# Reading a minibinder's interface with a DUF503 protein

The starting design is an 88-residue helical minibinder modelled against a bacterial DUF503 domain-containing protein. Every structure and binding effect described here is computed, and however believable, none has been measured.

Target: MYVCKCWFDIHLLEEPNSLKRKRQIIKSLKDRIWNKFRVSVAEVGENDLWQKAEIGIAFVSSTGIIAEQIFSKILNLIDSEEEVEIVDMFYDIEKIKS

Starting design: DDLAEELEAMDLKELLELVDRIIEEAERSGGAGDEEFDALVRDAYRQLVDFFLERQRARRGGEASEEAVRESLEAFAAALDRLRAVLQ

Predicted starting complex, target first:
């Protein structure tokens, strides 16, 4: 069994007019990720900057290759979002059971 | 070489599709399905992600040097060449 854990630091490309607009954009992105991949997705970190959000994701997979492929599709979904930019990211795919 | 120039011109979607095609071809040729192949695939995805991040940093006004972008591009090209060698 493989476990993927990953984190994305994203910035909004344009200054939103309000924190409400930021929350709408981030909620929409999280909902799309969950709806498409059925992975655990959450906004994480202490962040009161309205142009910045940190998103954490975790899932399990039967093989390391499948985990890489799922991760790459999530990455592409986030990168394709026109209102945001990925500034930094980390991911790790760990074999849990030998 | 030619591979690095091709990769430099590709967006993330194109880079991911290229890796997927190489994996599919390796599976058809019978070169897939062991731990060495798995390590090569995972390395290719890792180097792709590193290249993507360095290119993103360079675009944001120089948190990454042109040297860092070039080095990550060359590392990704090398990882792809090692993965493609399974097809031989």
């Amino acid at each position: 069994m493989y476990v993927c854990k990953c984190w994305f630091d994203i910035h909004l490309l344009e200054e939103p007019n309000s924190l409400k607009r930021k929350r709408q954009i981030i909620k929409s992105l999280k909902d799309r990720i969950w709806n498409k991949f059925r992975v655990s997705v959450a906004e994480v970190g202490e962040n009161d900057l309205w142009q910045k959000a940190e998103i954490g994701i975790a899932f399990v997979s039967s093989t390391g290759i499948i985990a890489e492929q799922i991760f790459s599709k999530i990455l592409n979904l986030i990168d394709s979002e026109e209102e945001v930019e990925i500034v930094d990211m980390f991911y790790d795919i760990e074999k849990i059971k030998s | 070489d030619d591979l690095a120039e091709e990769l430099e011109a590709m967006d993330l979607k194109e880079l991911l599709e290229l890796v997927d095609r190489i994996i599919e071809e390796a599976e058809r040729s019978g070169g897939a399905g062991d731990e060495e192949f798995d390590a090569l695939v995972r390395d290719a995805y890792r180097q792709l992600v590193d290249f993507f991040l360095e290119r993103q940093r360079a675009r944001r006004g120089g948190e990454a040097s042109e040297e860092a972008v070039r080095e990550s591009l060359e590392a990704f090209a090398a990882a792809l060449d090692r993965l493609r060698a399974v097809l031989q």

The binder's helix 3 runs from a target helix carrying Ile65, Glu68 and Ser72 across to strands carrying Ile86, Met89 and Tyr91. Its helix 2 meets the target helix farther along, around Leu75, Asn76 and Asp79. Each variant mutates one binder residue and is compared with the parent, the best design up to that point.

## The ends of helix 3 and the start of helix 2

Suppose you could order the variant with lysine in place of Asp38. Would it bind better or worse than the parent? Prediction: neither, it is about the same. Both side chains, early in helix 3, rest against the target's Ile65. That hydrocarbon neighbour offers nothing to either charge, which may be why the reversal matters so little.

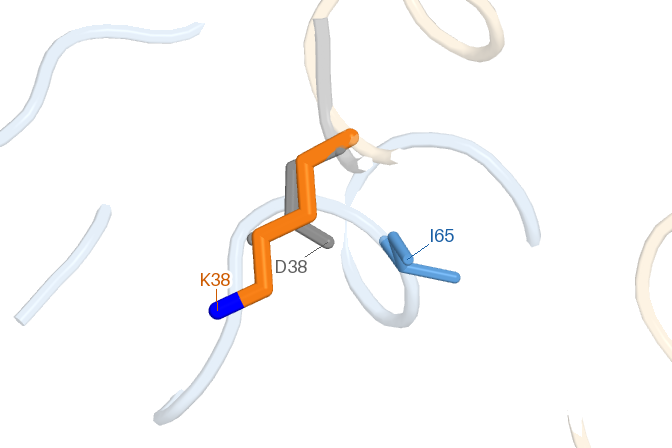
Lysine in place of Asp38 beside the target's Ile65, with the old side chain gray, the new one orange and target residues blue. The close-ups each come from a single predicted structure, whose polar contacts are dashed; the text follows the consensus of the predictions, so the two can differ.

Does glutamate in place of Gln56 leave binding better or worse? Prediction: the two look about equal. Late in helix 3, the glutamine hydrogen-bonds to the backbone of the target's Ile86. Glutamate gives up that bond and sits near the target's similarly charged Asp79. Both changes look unhelpful, so the contacts do not explain the tolerance.

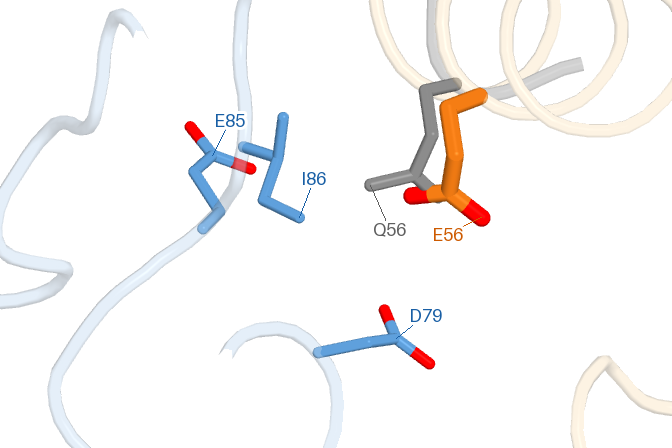
Glutamate in place of Gln56, with the target's Asp79, Glu85 and Ile86.

Should glutamate in place of Leu12 be avoided? Prediction: yes, binding drops sharply. The leucine, on helix 2, nestles against the target's Leu75 and Asp79. Glutamate loses that fit, and the binder's Arg42 also leaves the target's Ile93. The loss of hydrophobic contact is the likely cause, perhaps compounded by a negative charge arriving beside Asp79.

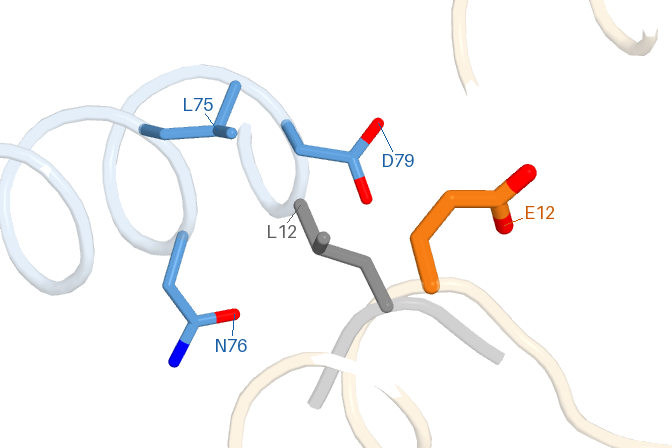
Glutamate in place of Leu12, with the target's Leu75, Asn76 and Asp79.

What verdict would you give glutamine in place of Lys13? Prediction: neutral, with binding flat. Although it is next door to Leu12, this residue only grazes the target's Asn76, before and after. Its charge seems to contribute little, and the starting design remains the parent.

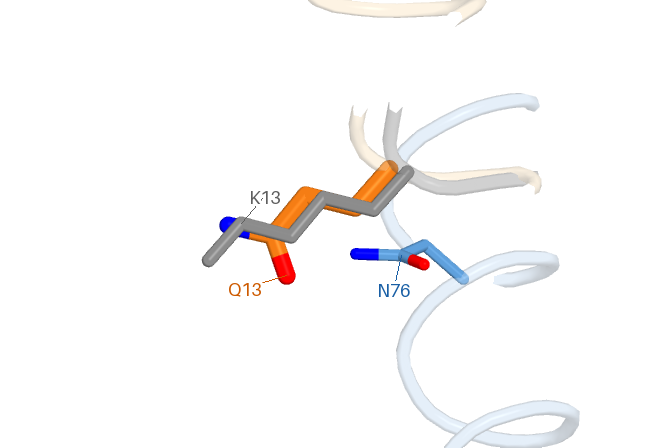
Glutamine in place of Lys13, near the target's Asn76.

## The middle of helix 3 and the ends of helix 2

How would you characterise the effect of isoleucine in place of Phe52? Prediction: binding is essentially unchanged. The ring on helix 3 touches the target's Asp79 and Ile86, whereas isoleucine meets Met89. One hydrophobic contact plausibly stands in for another, so an aromatic ring appears unnecessary.

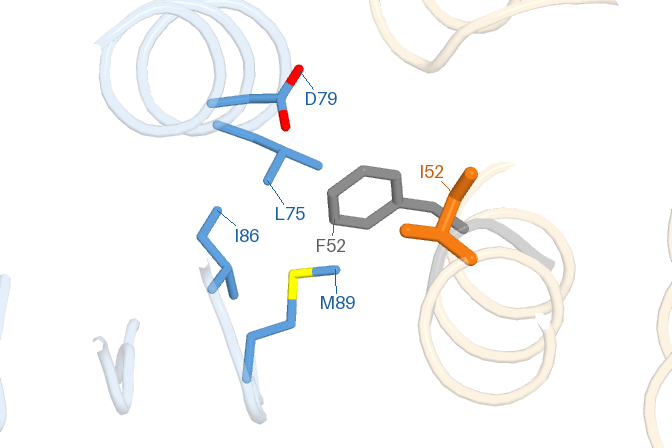
Isoleucine in place of Phe52, with the target's Leu75, Asp79, Ile86 and Met89.

Would you expect arginine in place of Tyr45 to loosen the binder's hold? Prediction: no, the hold is much the same. The tyrosine, midway along helix 3, lies over the target's Glu68 and Ser72. Arginine leaves Ser72, reaches Phe71 and Tyr91, and forms a salt bridge with Glu68. These contacts may simply offset what the ring provides, and the parent stays.

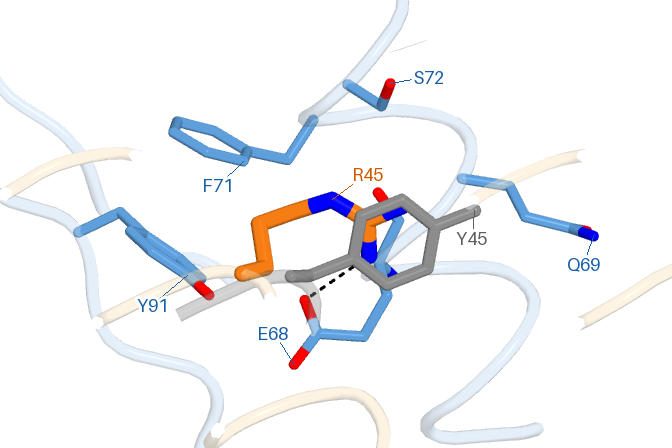
Arginine in place of Tyr45, with the target's Glu68, Gln69, Phe71, Ser72 and Tyr91.

If you ordered the variant with valine in place of Glu27, would it bind better or worse than the parent? Prediction: better, binding improves. Neither side chain at this helix 2 position makes lasting contact with the target. Elsewhere, the binder's Leu16 gains contact with the target's Leu75, while its Arg42 and Phe52 lose contacts. These shifts do not explain the gain, which may be indirect. This variant becomes the parent, carrying Val27 forward.

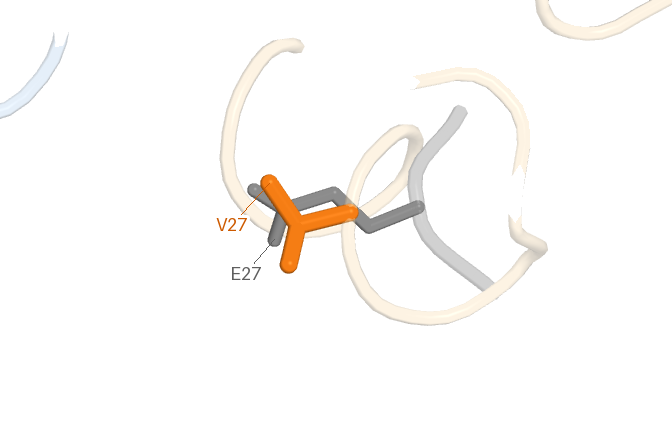
Valine in place of Glu27, with no target residue close enough to be drawn.

Is binding better or worse with glutamine in place of Leu12? Prediction: much worse. Where leucine sits snugly against the target's Leu75 and Asp79, glutamine only brushes them. Because glutamine is uncharged, repulsion alone cannot account for both results at this position. The shared problem is probably a polar group where the target favors a hydrophobic one.

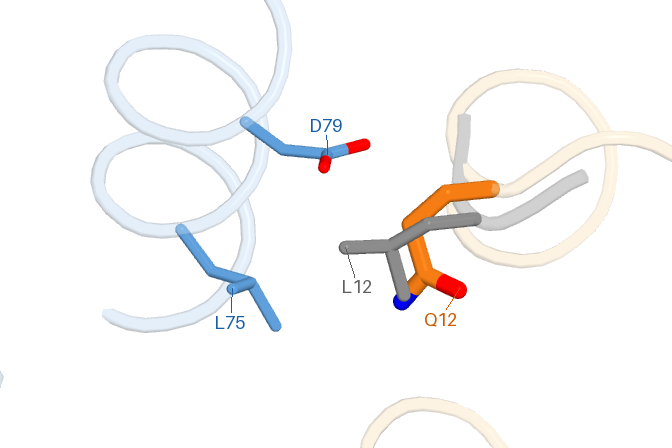
Glutamine in place of Leu12, with the target's Leu75 and Asp79.

## Helix 3 across the target's helix and strands

Is tyrosine in place of Asp38 a mutation to avoid? Prediction: no, it boosts binding. Aspartate reaches only the target's Ile65. Tyrosine keeps that contact, spreads across Tyr2, Gly64 and Glu68, and hydrogen-bonds to Glu68. Glycine has no side chain, so it can leave room for a broad ring. Since lysine makes no difference here, the gain probably comes from the added coverage and hydrogen bond rather than from removing the acid. Tyr38 joins Val27 in the new parent.

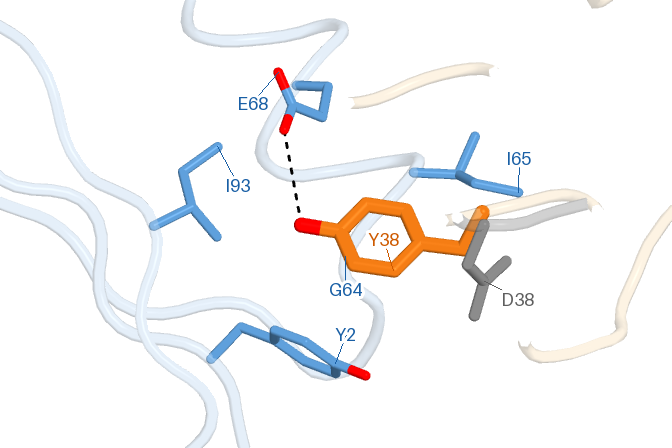
Tyrosine in place of Asp38, with the target's Tyr2, Gly64, Ile65, Glu68 and Ile93.

What is your verdict on asparagine in place of Val41? Prediction: strongly unfavorable, as binding falls a long way. One turn beyond Tyr38, valine leans on the target's Glu68. Asparagine keeps that contact and hydrogen-bonds to Glu68, but the binder's Tyr38 loses its own bond to that residue, and its Ile23 leaves the target's Gln69. The amide may compete with the tyrosine while being costly to shield from water.

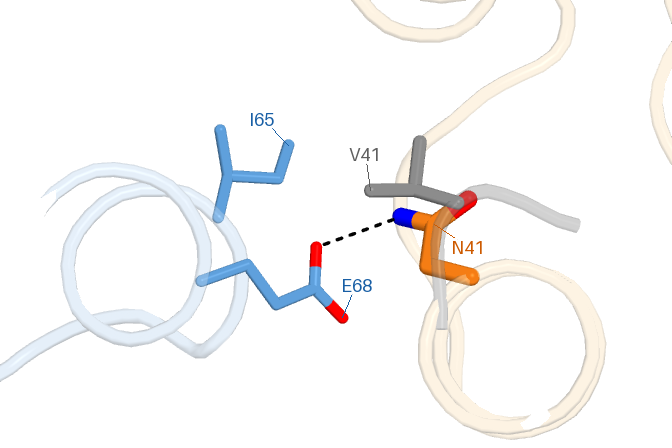
Asparagine in place of Val41, with the target's Ile65 and Glu68.

How would you describe the outcome of histidine in place of Leu53? Prediction: impaired binding. The leucine spans Asp88 and Met89 on a target strand. Histidine retains only Met89, and the binder's Gln56 loses its hydrogen bond to the backbone of the target's Ile86. A rigid, polar ring probably fits this surface less well than an aliphatic chain.

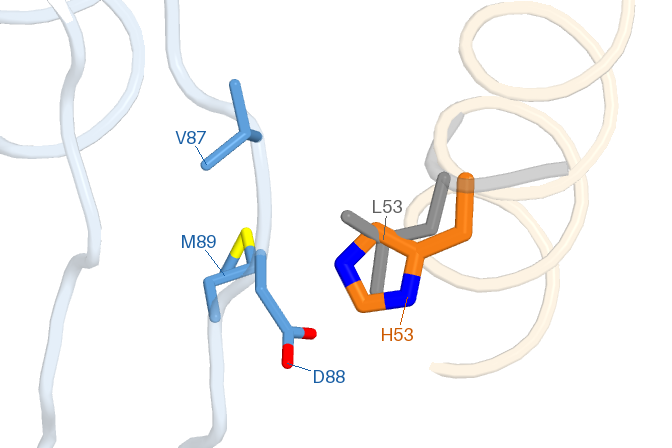
Histidine in place of Leu53, with the target's Val87, Asp88 and Met89.

Will proline in place of Val49 loosen the hold on the target? Prediction: yes, considerably. Both residues touch the target's Phe71 and Met89, so the local contacts do not explain the drop. Proline cannot donate the backbone hydrogen bond a helix needs, and it probably strains helix 3 in mid-interface. Consistent with that, the binder's Phe52 shifts from the target's Ile86 to Met89.

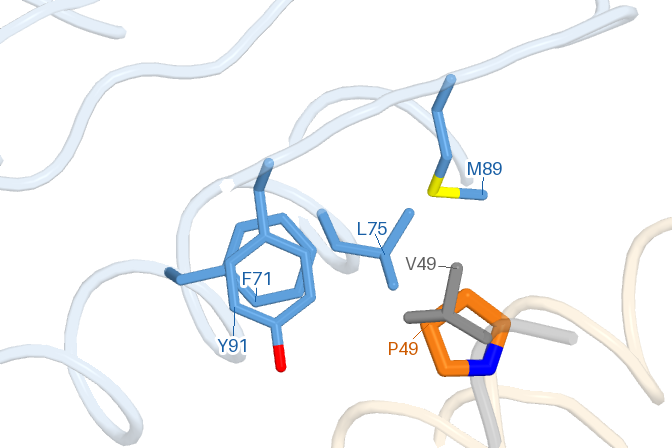
Proline in place of Val49, with the target's Phe71, Leu75, Met89 and Tyr91.

Before ordering phenylalanine in place of Tyr45, would you expect better or worse binding? Prediction: neither, it is about level with the parent. The ring still covers the target's Glu68 and Ser72, suggesting that the hydroxyl is dispensable. Tyrosine, phenylalanine and arginine may all serve because each lays a sizeable side chain over Glu68.

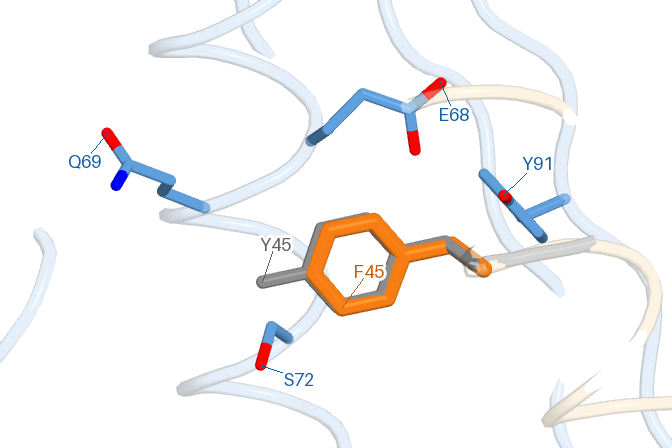
Phenylalanine in place of Tyr45, with the target's Glu68, Gln69, Ser72 and Tyr91.

## Positions across helices 2, 3 and 4

Does aspartate in place of Ala75 make the binder bind better or worse? Prediction: binding looks about equal. This position on the binder's helix 4 has no consistent target contact in either form, so the new charge presumably has little to attract or repel across the interface.

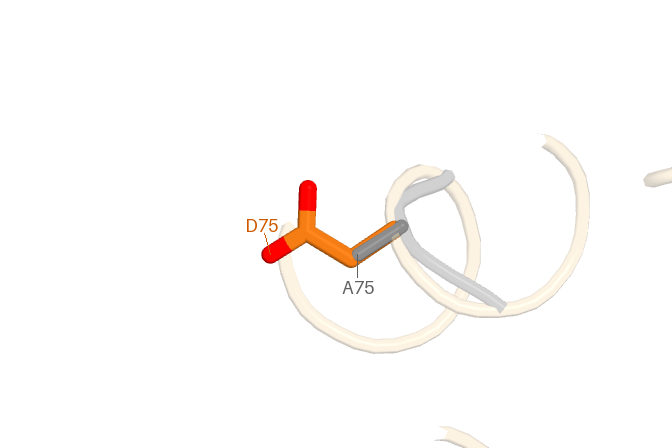
Aspartate in place of Ala75, with no target residue near enough to be drawn.

Should you steer clear of methionine in place of Leu53? Prediction: not necessarily, as it is neutral. Methionine keeps both of leucine's target partners, Asp88 and Met89. Set beside the histidine result, this suggests that the site needs a pliable hydrophobic chain but is not particular about branching.

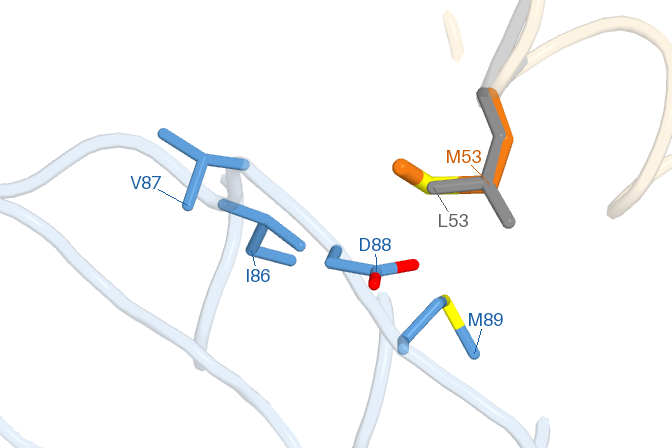
Methionine in place of Leu53, with the target's Ile86, Val87, Asp88 and Met89.

What verdict does serine in place of Glu35 deserve? Prediction: neutral, with binding holding steady. At the start of helix 3, glutamate forms a salt bridge with the target's Lys95, and serine makes no regular contact. Charge pairs at an interface's rim often add little because water competes for both partners, which may be the case here.

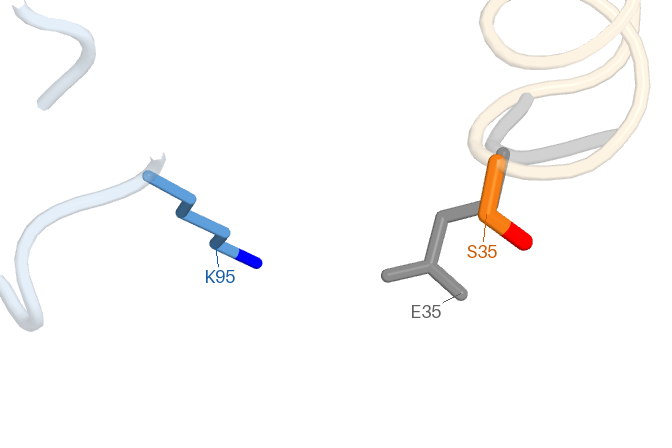
Serine in place of Glu35, with the target's Lys95.

How would you sum up the effect of alanine in place of Glu54? Prediction: unchanged binding. Although it follows Leu53 on helix 3, neither side chain engages the target steadily. Alanine also suits a helix, so the mutation probably disturbs little.

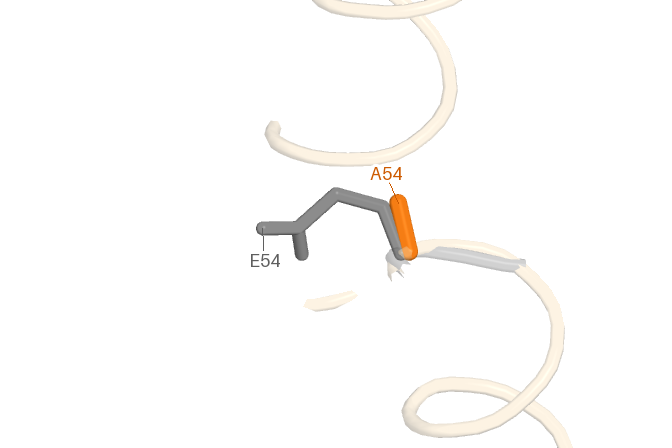
Alanine in place of Glu54, with no target residue within drawing range.

Would you expect serine in place of Leu16 to weaken the hold? Prediction: no, the hold is about the same. The leucine on helix 2 touches the target's Ser72, Leu75 and Asn76. Serine trades this for a hydrogen bond to Asn76, which the binder's Leu12 now also touches. Those contacts may compensate, making this position more forgiving than position 12. The parent keeps its leucine.

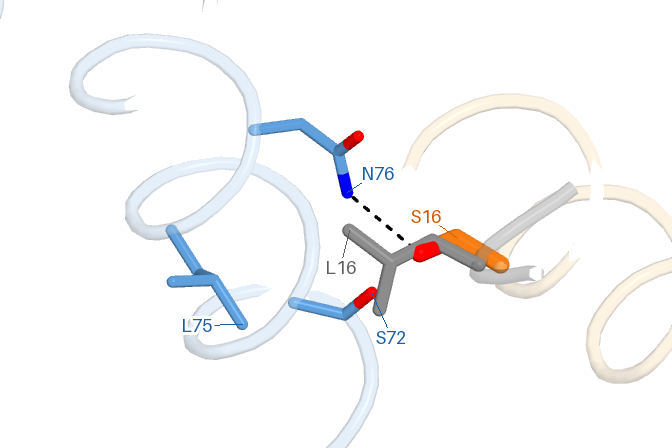
Serine in place of Leu16, with the target's Ser72, Leu75 and Asn76.

## What this target wants

The best design overall carries valine in place of Glu27 and tyrosine in place of Asp38. It is predicted to bind far better than the start, with a confidently modelled interface.

Final design: DDLAEELEAMDLKELLELVDRIIEEAVRSGGAGDEEFYALVRDAYRQLVDFFLERQRARRGGEASEEAVRESLEAFAAALDRLRAVLQ

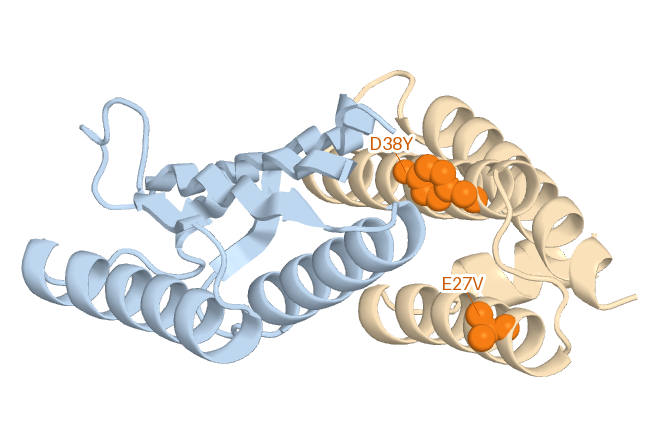
The whole final complex, with the target pale blue, the binder pale orange and the side chains that differ from the start as orange spheres.

The predictions favor hydrophobic side chains at the binder positions that appear to carry the interface: Leu12 against the target's Leu75, Val41 against Glu68, Val49 over Phe71 and Met89, and leucine or methionine at 53 over Asp88 and Met89. At binder position 38, they favor a tyrosine that covers the target's Gly64 and Ile65 and hydrogen-bonds to Glu68. They also favor Val27, for reasons the contacts leave open.

There is more latitude at binder position 45, which accepts an aromatic ring or arginine, and at 52, which accepts isoleucine. The single mutations tried at 13, 16, 35, 54, 56 and 75 also leave predicted binding level.

The predictions argue against glutamate or glutamine at 12, asparagine at 41, histidine at 53 and proline at 49. Above all, they favor an unbroken helix 3 and well-fitted nonpolar contacts, whose loss a new hydrogen bond does not reliably repay.